The target is a bacterial DUF1330 domain-containing protein.

Target sequence: MQVNSQIDESVQQLCVWYGDGHDDLSPKADQWRLILERPANQPITLINFFKFRSIAEYPQDNHQISENISGQDAFNQYASISISTMERVGGRFLLVGPYEGVFLGQDEDWDLVAIGSYPNLESFMGLHTDLDYRNAYCHRKAACEHQKVILCSS

Starting minibinder sequence: EEEEEKKKKKRFKKIIKKALKAFRKVEKNPDDYTLEEVEDIADSIEDIIEGDEDLPEAVRTHLMMIKAQVLKLLRKIRRRRRRRRRRRRR

Folding the sequences together gives this model.
């Protein structure tokens, strides 16, 4: 369990690495805090919904891109790093599959559903502090028109 | 021992690369493929997911994601071709 000043510092650093979250492509400070304030030994389950752009959108400086690629292809570049890093830090995927529609409730439009779990906060932070993962996250931002990630207790 | 581990990693990279290449070919030129051909790509990926007992979990997960992308593309192509047929009939 972290003290409040340590949590504030971690949240600030995560926002430096991932952005302030106002584009809805990375967590906001309060959303990072939601996870960091939980008991450190409590498992973490994240239900991810992704809607991909037709064409990936990278910043104009083009450090990452030589030509136009699809959002799905950009997401594959992110996945080539993120899936193996997730496994290495002790996380696991409970489901990865195509979004097929709403069975009950209001209509939503997504492309992919991924459900991941982490045994504890250390595992979660291991992913998000990993240098290769941090460098790959730009591909996830470029790939996605819209995202929703739901925190769930298990 | 170490050489056998290198061979396994190379094989797994090849499996992912082949699946991605198949996806990209259909995505770039969807009119070059029948619906059955796109379905066969998804089925081939599923066969690897279900049949290869030596696959690392990360590789299996990545293949599941690529299969999901192929299936999304199949649905998009199918819908577009249905709309074209309806317009021609009118």
């Amino acid at each position: 369990m972290q003290v409040n000043s340590q949590i504030d510092e971690s949240v600030q650093q995560l926002c430096v690495w991932y952005g302030d979250g106002h584009d809805d492509l990375s967590p906001k400070a309060d959303q990072w805090r939601l996870i960091l304030e939980r008991p450190a030994n409590q498992p973490i389950t994240l239900i991810n919904f992704f809607k991909f752009r037709s064409i990936a959108e990278y910043p104009q400086d083009n450090h990452q891109i030589s030509e136009n690629i699809s959002g799905q292809d950009a997401f594959n570049q992110y996945a080539s790093i993120s899936i193996s890093t997730m496994e290495r830090v002790g996380g696991r995927f409970l489901l990865v599959g195509p979004y097929e529609g709403v069975f009950l409730g209001q209509d939503e439009d997504w492309d992919l559903v991924a459900i991941g779990s982490y045994p504890n906060l250390e595992s979660f932070m291991g992913l998000h502090t990993d240098l290769d993962y941090r460098n790959a996250y730009c591909h996830r931002k470029a790939a996605c028109e819209h995202q929703k990630v739901i925190l769930c207790s298990s | 021992e170490e050489e056998e581990e290198k061979k396994k990693k190379k094989r797994f990279k090849k499996i992912i690369k082949k699946a991605l290449k198949a996806f990209r070919k259909v995505e770039k030129n969807p009119d070059d493929y029948t619906l059955e051909e796109v379905e066969d790509i998804a089925d081939s990926i599923e066969d690897i997911i279900e049949g290869d007992e030596d696959l690392p979990e990360a590789v299996r997960t990545h293949l599941m994601m690529i299969k999901a992308q192929v299936l999304k593309l199949l649905r998009k192509i199918r819908r577009r071709r249905r709309r074209r047929r309806r317009r021609r009939r009118r």

All structures and binding outcomes here were predicted by computer, and none was measured.

## Trial 1

The starting design, as the first template, received E27->K, H62->K and M64->Q. Binder E27 had hydrogen-bonded to target S70, H62 had rested against target A79, S80 and I83, and M64 had grazed target V96.

The modelled interaction became much weaker, and the substitutions were dropped. No reliable binding arrangement emerged. A charged lysine beside the nonpolar A79 and I83 may have been costly, but its effect could not be separated from the others.

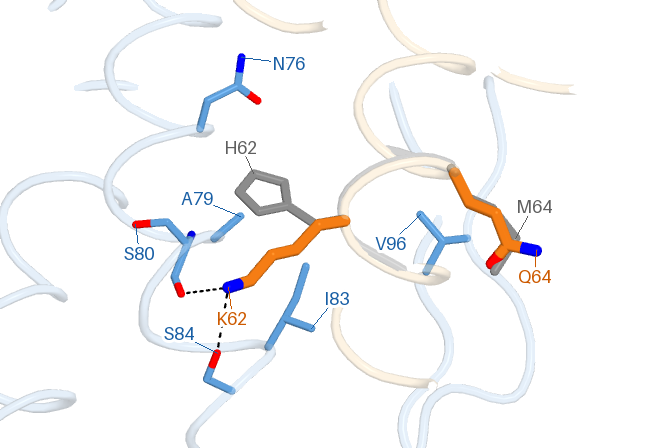
Binder H62->K and M64->Q near target A79, S80, I83 and V96, with old side chains in gray, new ones in orange and target residues in blue. Only one of the repeated predictions is pictured each time, with dashes for its possible hydrogen bonds; the description keeps to bonds found in a majority of the models.

## Trial 2

F23->Y and E57->Q were combined with E27->K. In the template, F23 lay against target Q72, E27 bonded to target S70, and E57 brushed target E87.

This set weakened the modelled interaction and was discarded. Y23 added a hydrogen bond to target Q72 and Q57 settled against target E87, but K27 only skimmed target S70 and Q72. Losing the bond to the serine may have outweighed the gains.

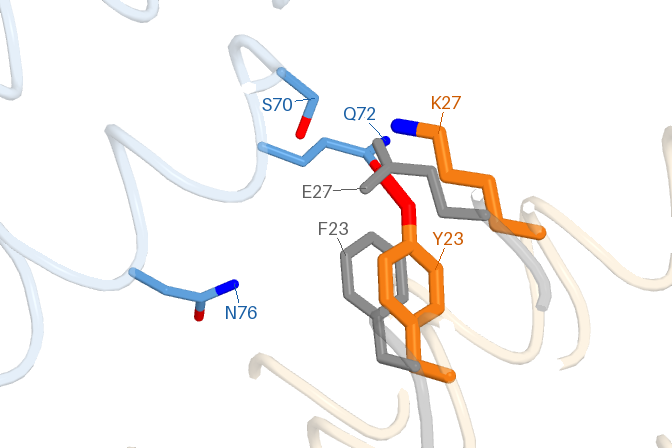
Binder F23->Y and E27->K with target S70, Q72 and N76.

## Trial 3

The substitutions were M65->F and R85->G. Binder M65, in the third helix, had nestled among target F75, N76, A79, V96 and L112, while R85 had no lasting contact.

The modelled interaction was essentially unchanged, so the template stayed. F65 kept target F75, V96 and L112 and exchanged N76 and A79 for I83, F93 and A114. Binder M64 gained target V96, while A58 lost target I83. This hydrophobic patch apparently had room for an aromatic ring, without a net benefit here.

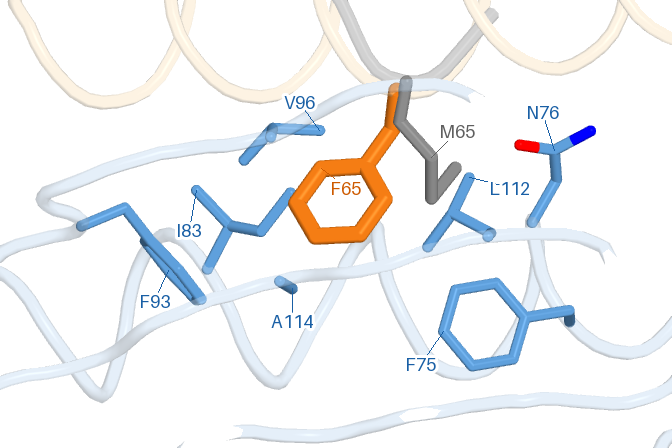
Binder M65->F among target F75, I83, F93, V96, L112 and A114.

## Trial 4

Next came I66->L, Q69->D and R75->H. Binder Q69 had hydrogen-bonded to target N76 and the backbone of target Q72. I66 had only brushed target N76, and R75 target Y99 and E100.

A much weaker modelled interaction left the template in place. H75 met target E100 and E57 gained contacts around target E87, but L66 had no steady partner and D69 hardly reached target Q72. Binder L20, F23 and R24, on the first helix, also lost contacts. Aspartate, shorter than glutamine and lacking its donor group, probably could not sustain the hydrogen bonds.

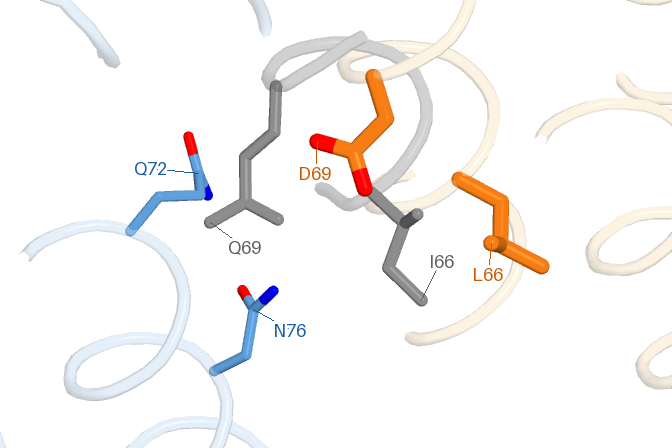
Binder Q69->D and I66->L beside target Q72 and N76.

## Trial 5

This trial joined A58->S, T61->Y and I66->T. Binder A58 had touched target I83 and S84, with a backbone hydrogen bond to target E87. T61 had leaned on target I83 and F93, and I66 had skimmed target N76.

The modelled interaction weakened sharply, and nothing was kept. The binder found no convincing placement. Tyrosine may have been too large for the space that threonine occupied, though that remained a guess.

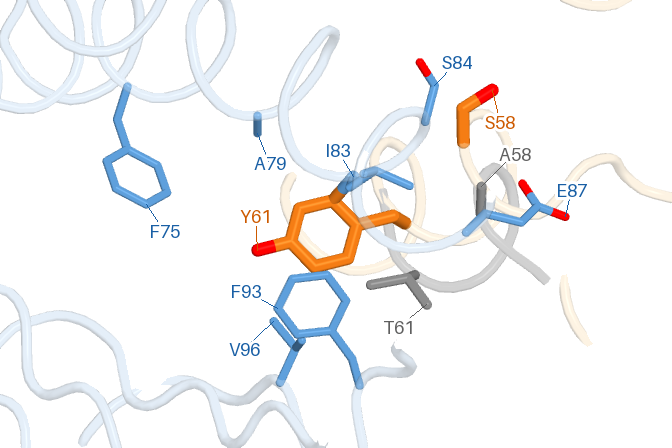
Binder T61->Y and A58->S near target I83, S84, E87 and F93.

## Trial 6

A58->M and M65->G altered the alanine beside target I83, S84 and E87 and the methionine in the hydrophobic patch around target F75, V96 and L112.

The pair made the modelled interaction far weaker and was abandoned. No dependable complex was predicted. Glycine offers no side chain to fill the patch and tends to destabilize helices, while methionine may have crowded position 58.

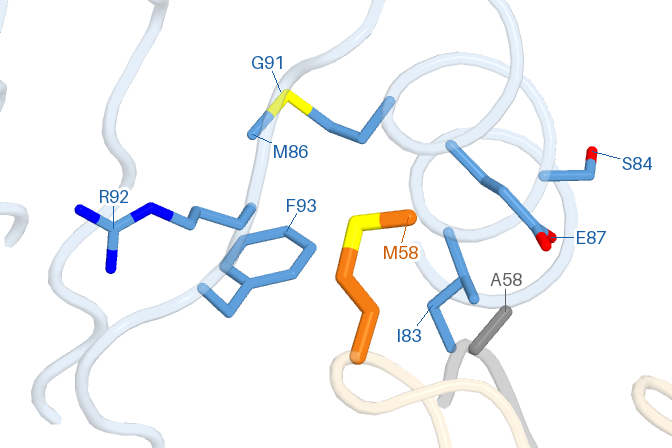
Binder A58->M near target I83, S84, E87 and F93.

## Trial 7

The first helix received L20->I, F23->L and E27->P. The original residues had contacted target N76, Q72 and S70, respectively.

The modelled interaction was much weaker, and the template was retained. I20 and P27 had no steady partners, and L23 scarcely met target Q72. On the third helix, A58 lost target I83 and E87, and H62 lost target A79. Such distant losses suggested that the whole binder had shifted, perhaps because proline distorted the first helix.

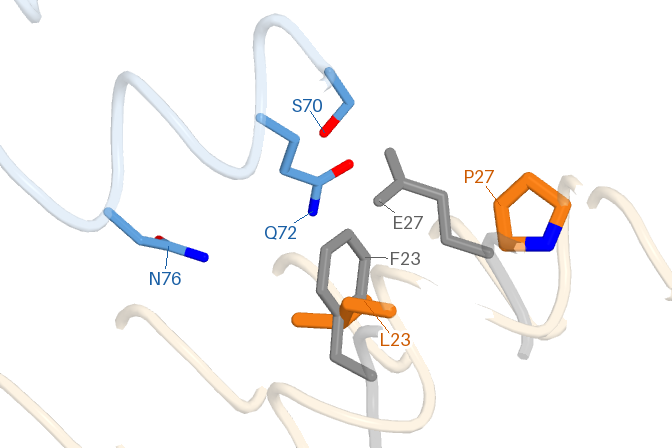
Binder F23->L and E27->P with target S70, Q72 and N76.

## Trial 8

E27->L, A68->V and Q69->N were tried together. Binder E27 had bonded to target S70, A68 had sat against target G97 and P98, and Q69 had bonded to target Q72 and N76.

These substitutions greatly weakened the modelled interaction and were set aside. The binder's placement was too uncertain to assign contacts. Leucine cannot hydrogen-bond through its side chain, branched valine may fit poorly against the target's strand, and asparagine, like aspartate earlier, may have been too short.

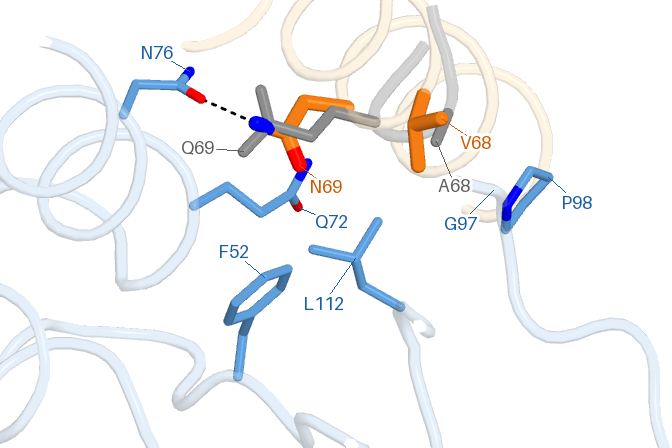
Binder A68->V and Q69->N near target Q72, N76, G97 and P98.

## Trial 9

The third helix received A58->K, H62->L and M65->H. Binder A58 and H62 had lain along the target helix bearing S80 and I83, and M65 had reached target F75, V96 and L112.

The outcome was a far weaker modelled interaction, with nothing carried forward. Again, no trustworthy complex emerged. Polar histidine plausibly suited the hydrophobic patch less well than methionine or phenylalanine, although the other substitutions may also have hurt.

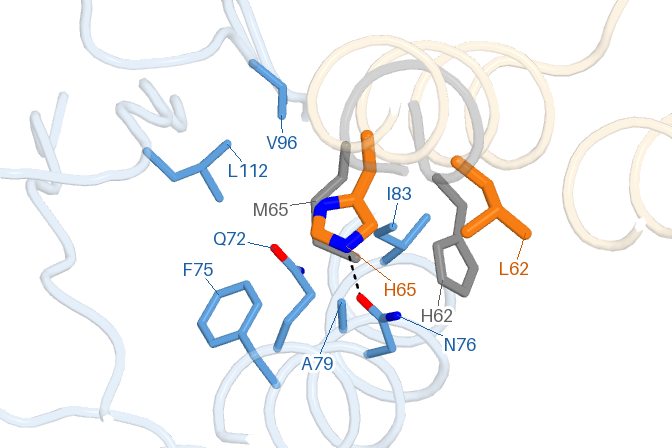
Binder M65->H and H62->L near target F75, A79, I83, V96 and L112.

## Trial 10

H62->M and A68->M accompanied K72->W. Binder H62 had touched target A79, S80 and I83, A68 had touched target G97 and P98, and K72 had formed a salt bridge with target D111.

The modelled interaction grew much weaker, and the template stood. Both methionines kept the old contacts, with M62 adding target N76 and M68 adding target V96. W72 left target D111 for target Q72, against which binder Q69 no longer packed. The extra bulk may have disturbed a close fit, and the added contacts did not compensate.

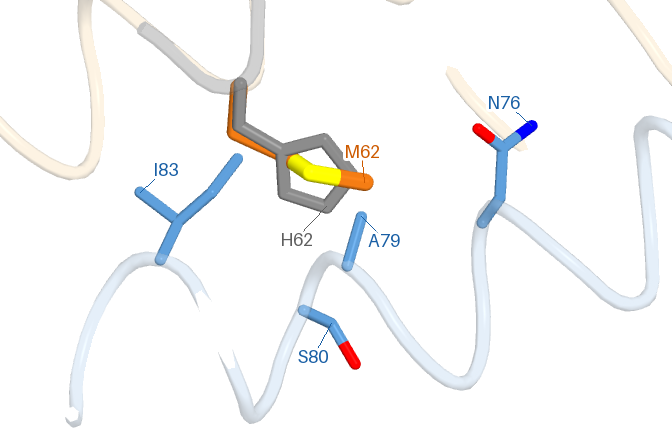
Binder H62->M beside target N76, A79, S80 and I83.

## Trial 11

E57->Y, A58->N and T61->Q changed a cluster in which E57 had grazed target E87, A58 had met target I83, S84 and E87, and T61 had met target I83 and F93.

Together they gave a weaker modelled interaction and were not adopted. Y57 reached target E87, R92 and the backbone of F93, and Q61 kept threonine's partners. However, N58 lacked the contact with target I83, and M65 lost target N76. Larger polar groups may have been unwelcome here, but the contacts did not settle the cause.

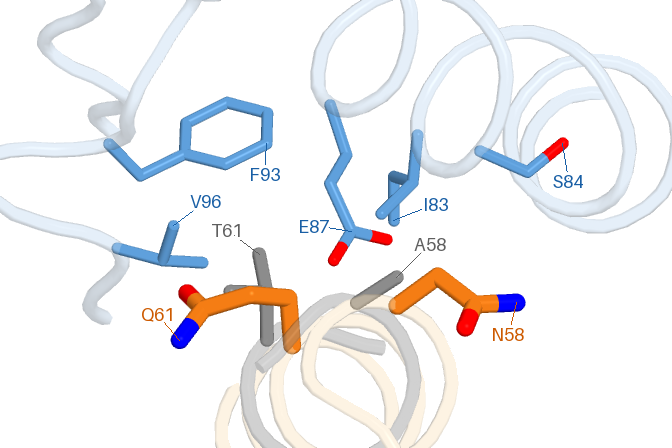
Binder A58->N and T61->Q with target I83, S84, E87 and F93.

## Trial 12

T61->V was paired with L71->Y. Binder T61 had rested on target I83 and F93, and L71 had just reached target P98.

The modelled interaction held about level, and the template was not replaced. V61 kept both partners, and Y71 lay against target P98. Binder M64 gained target V96 and K72 gained target Q72, while A58 lost target I83 and E87. Valine resembles threonine in shape, so size probably mattered more at position 61 than the hydroxyl did.

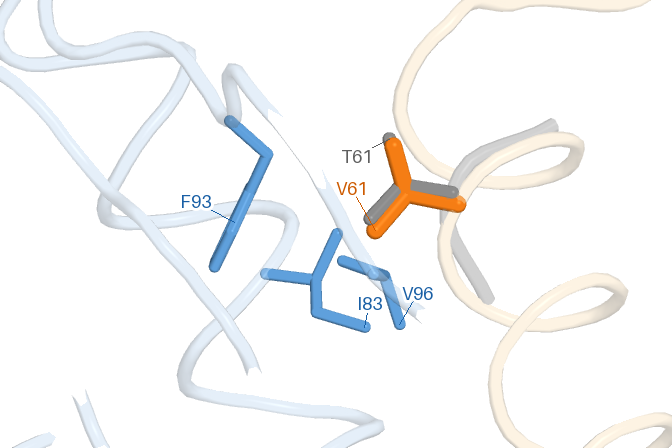
Binder T61->V beside target I83, F93 and V96.

## Trial 13

A58->P and K72->S were combined with M65->F. Binder A58 had contacted target I83, S84 and E87, M65 had occupied the hydrophobic patch, and K72 had paired with target D111.

The modelled interaction became stronger, and this design became the template. P58 rested on target E87, F65 took the same partners as in trial 3, and S72 hydrogen-bonded to the backbone of target D111. Binder H62 exchanged its contact with target A79 for a hydrogen bond to target N76, while M64 gained target V96 and A68 gained target L112.

Since F65 had brought no gain earlier, the benefit probably depended on P58, S72 or the combination. Proline can suit the start of a helix, and the small serine may have allowed a closer approach.

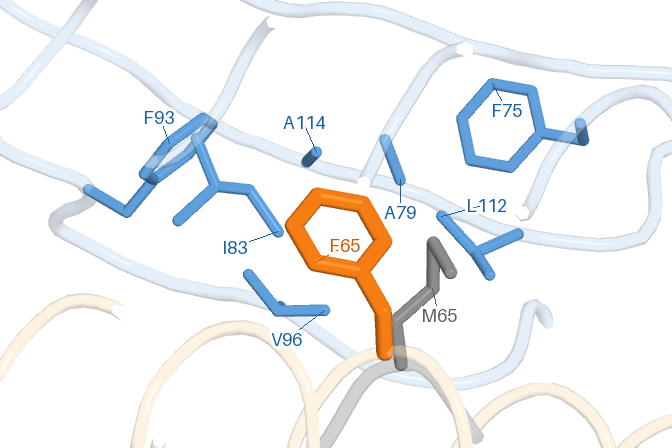
Binder M65->F among target F75, I83, F93, V96, L112 and A114.

## Trial 14

The new template received R24->Q, K76->Q and R79->I. Binder R24 and K76 had formed salt bridges with target D73 and D111, respectively, with K76 also near the like-charged target K51. R79 had brushed target D109.

There was little change in the modelled interaction, and the set was not kept. Each glutamine hydrogen-bonded to its predecessor's aspartate, I79 had no steady contact, and H62 lost its bond to target N76. Neutral hydrogen bonds could apparently stand in for these salt bridges.

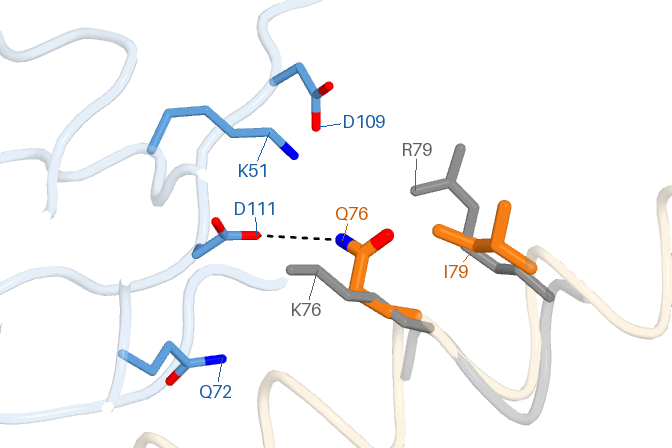
Binder K76->Q and R79->I near target K51, D109 and D111.

## Trial 15

Y33->L altered a binder loop, and L73->E altered the third helix. Neither original residue had steadily touched the target.

With this pair the modelled interaction strengthened, and both substitutions entered the template. E73 hydrogen-bonded to target Q72, while binder Q69 lost its bond to that residue's backbone. L33 stayed out of contact. The glutamate, able to accept a bond from the glutamine's amide, was the likelier contributor, but an indirect effect of L33 could not be excluded.

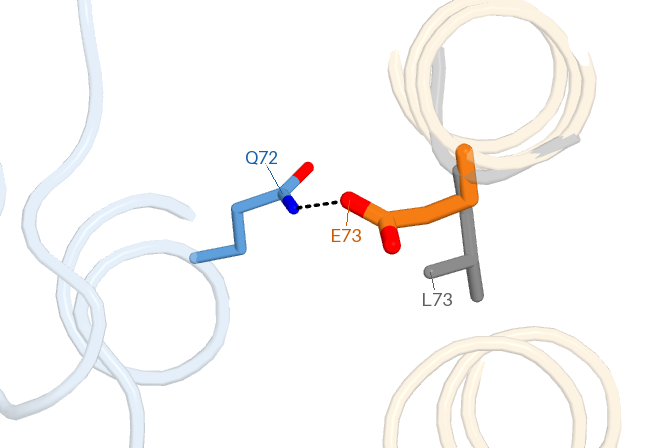
Binder L73->E beside target Q72.

## Trial 16

The substitutions were K7->R, E27->H and E57->S. Binder K7 had no steady partner, E27 had bonded to target S70 despite the nearby negative charge of target D73, and E57 had grazed target E87.

The modelled interaction came out weaker, so the template remained. R7 stayed out of contact, and S57 and T61 both hydrogen-bonded to target E87, but H27 only brushed target S70 and Q72. As in trial 2, the bond to the serine may have been worth more than the new contacts.

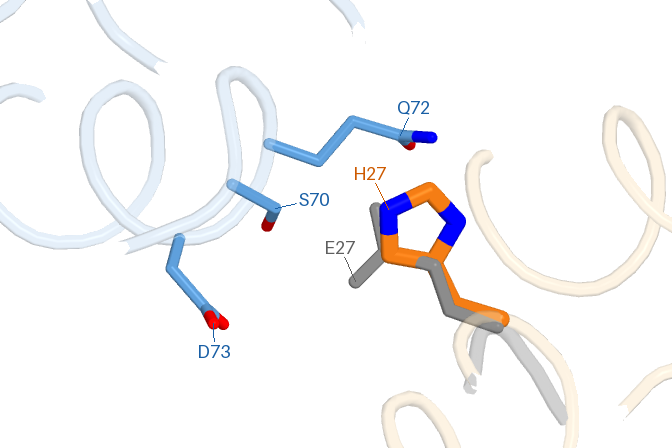
Binder E27->H near target S70, Q72 and D73.

## Trial 17

E27->T, H62->L and S72->H replaced side chains that had hydrogen-bonded to target S70, N76 and the D111 backbone, respectively. H62 had also lain against target A79, S80 and I83.

The modelled interaction turned much weaker, and the substitutions were rejected. T27 lost target S70, and L62 kept the packing but not the bond to target N76. H72 bonded to target D111 and the Y99 backbone, and binder R75 formed a salt bridge with target E100. Yet M64, A68 and L71 lost target V96, L112 and P98, respectively, suggesting that the bulkier histidine had lifted the helix away.

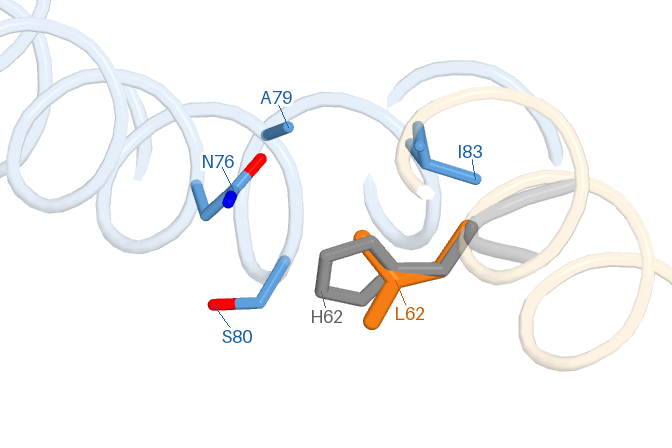
Binder H62->L beside target N76, A79, S80 and I83.

## The final design

The best design came from trial 15 and carried Y33->L, A58->P, M65->F, K72->S and L73->E. Its modelled interaction was far stronger than the starting design's, and its interface was predicted with confidence.

Final sequence: EEEEEKKKKKRFKKIIKKALKAFRKVEKNPDDLTLEEVEDIADSIEDIIEGDEDLPEPVRTHLMFIKAQVLSELRKIRRRRRRRRRRRRR

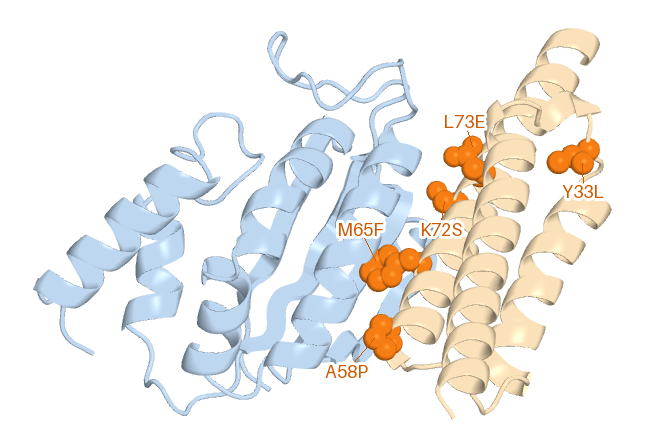
The final complex, with the target in pale blue, the binder in pale orange and the side chains that differ from the start as orange spheres.

The predictions favored an interface carried by the binder's third helix. At its center, position 65 called for a large hydrophobic side chain, phenylalanine or methionine, against target F75, V96 and L112. Compact residues flanked it: proline or alanine at 58, threonine or valine at 61, and alanine at 68.

Around this core, the predictions favored polar groups with the right reach: binder H62 and Q69 for target N76, Q69 and E73 for target Q72, and S72 for the backbone of target D111. On the first helix, L20 and F23 provided packing and E27 bonded to target S70. Every set that replaced E27, H62 or Q69 weakened the modelled interaction, whereas the salt bridges from binder positions 24 and 76 seemed replaceable by hydrogen bonds.

The predictions argued against glycine or histidine at binder position 65, shorter side chains at 69, bulky ones at 58, 61 and 68, and aromatic rings at 72. Because substitutions always came in groups, these preferences remain inferences about the individual positions.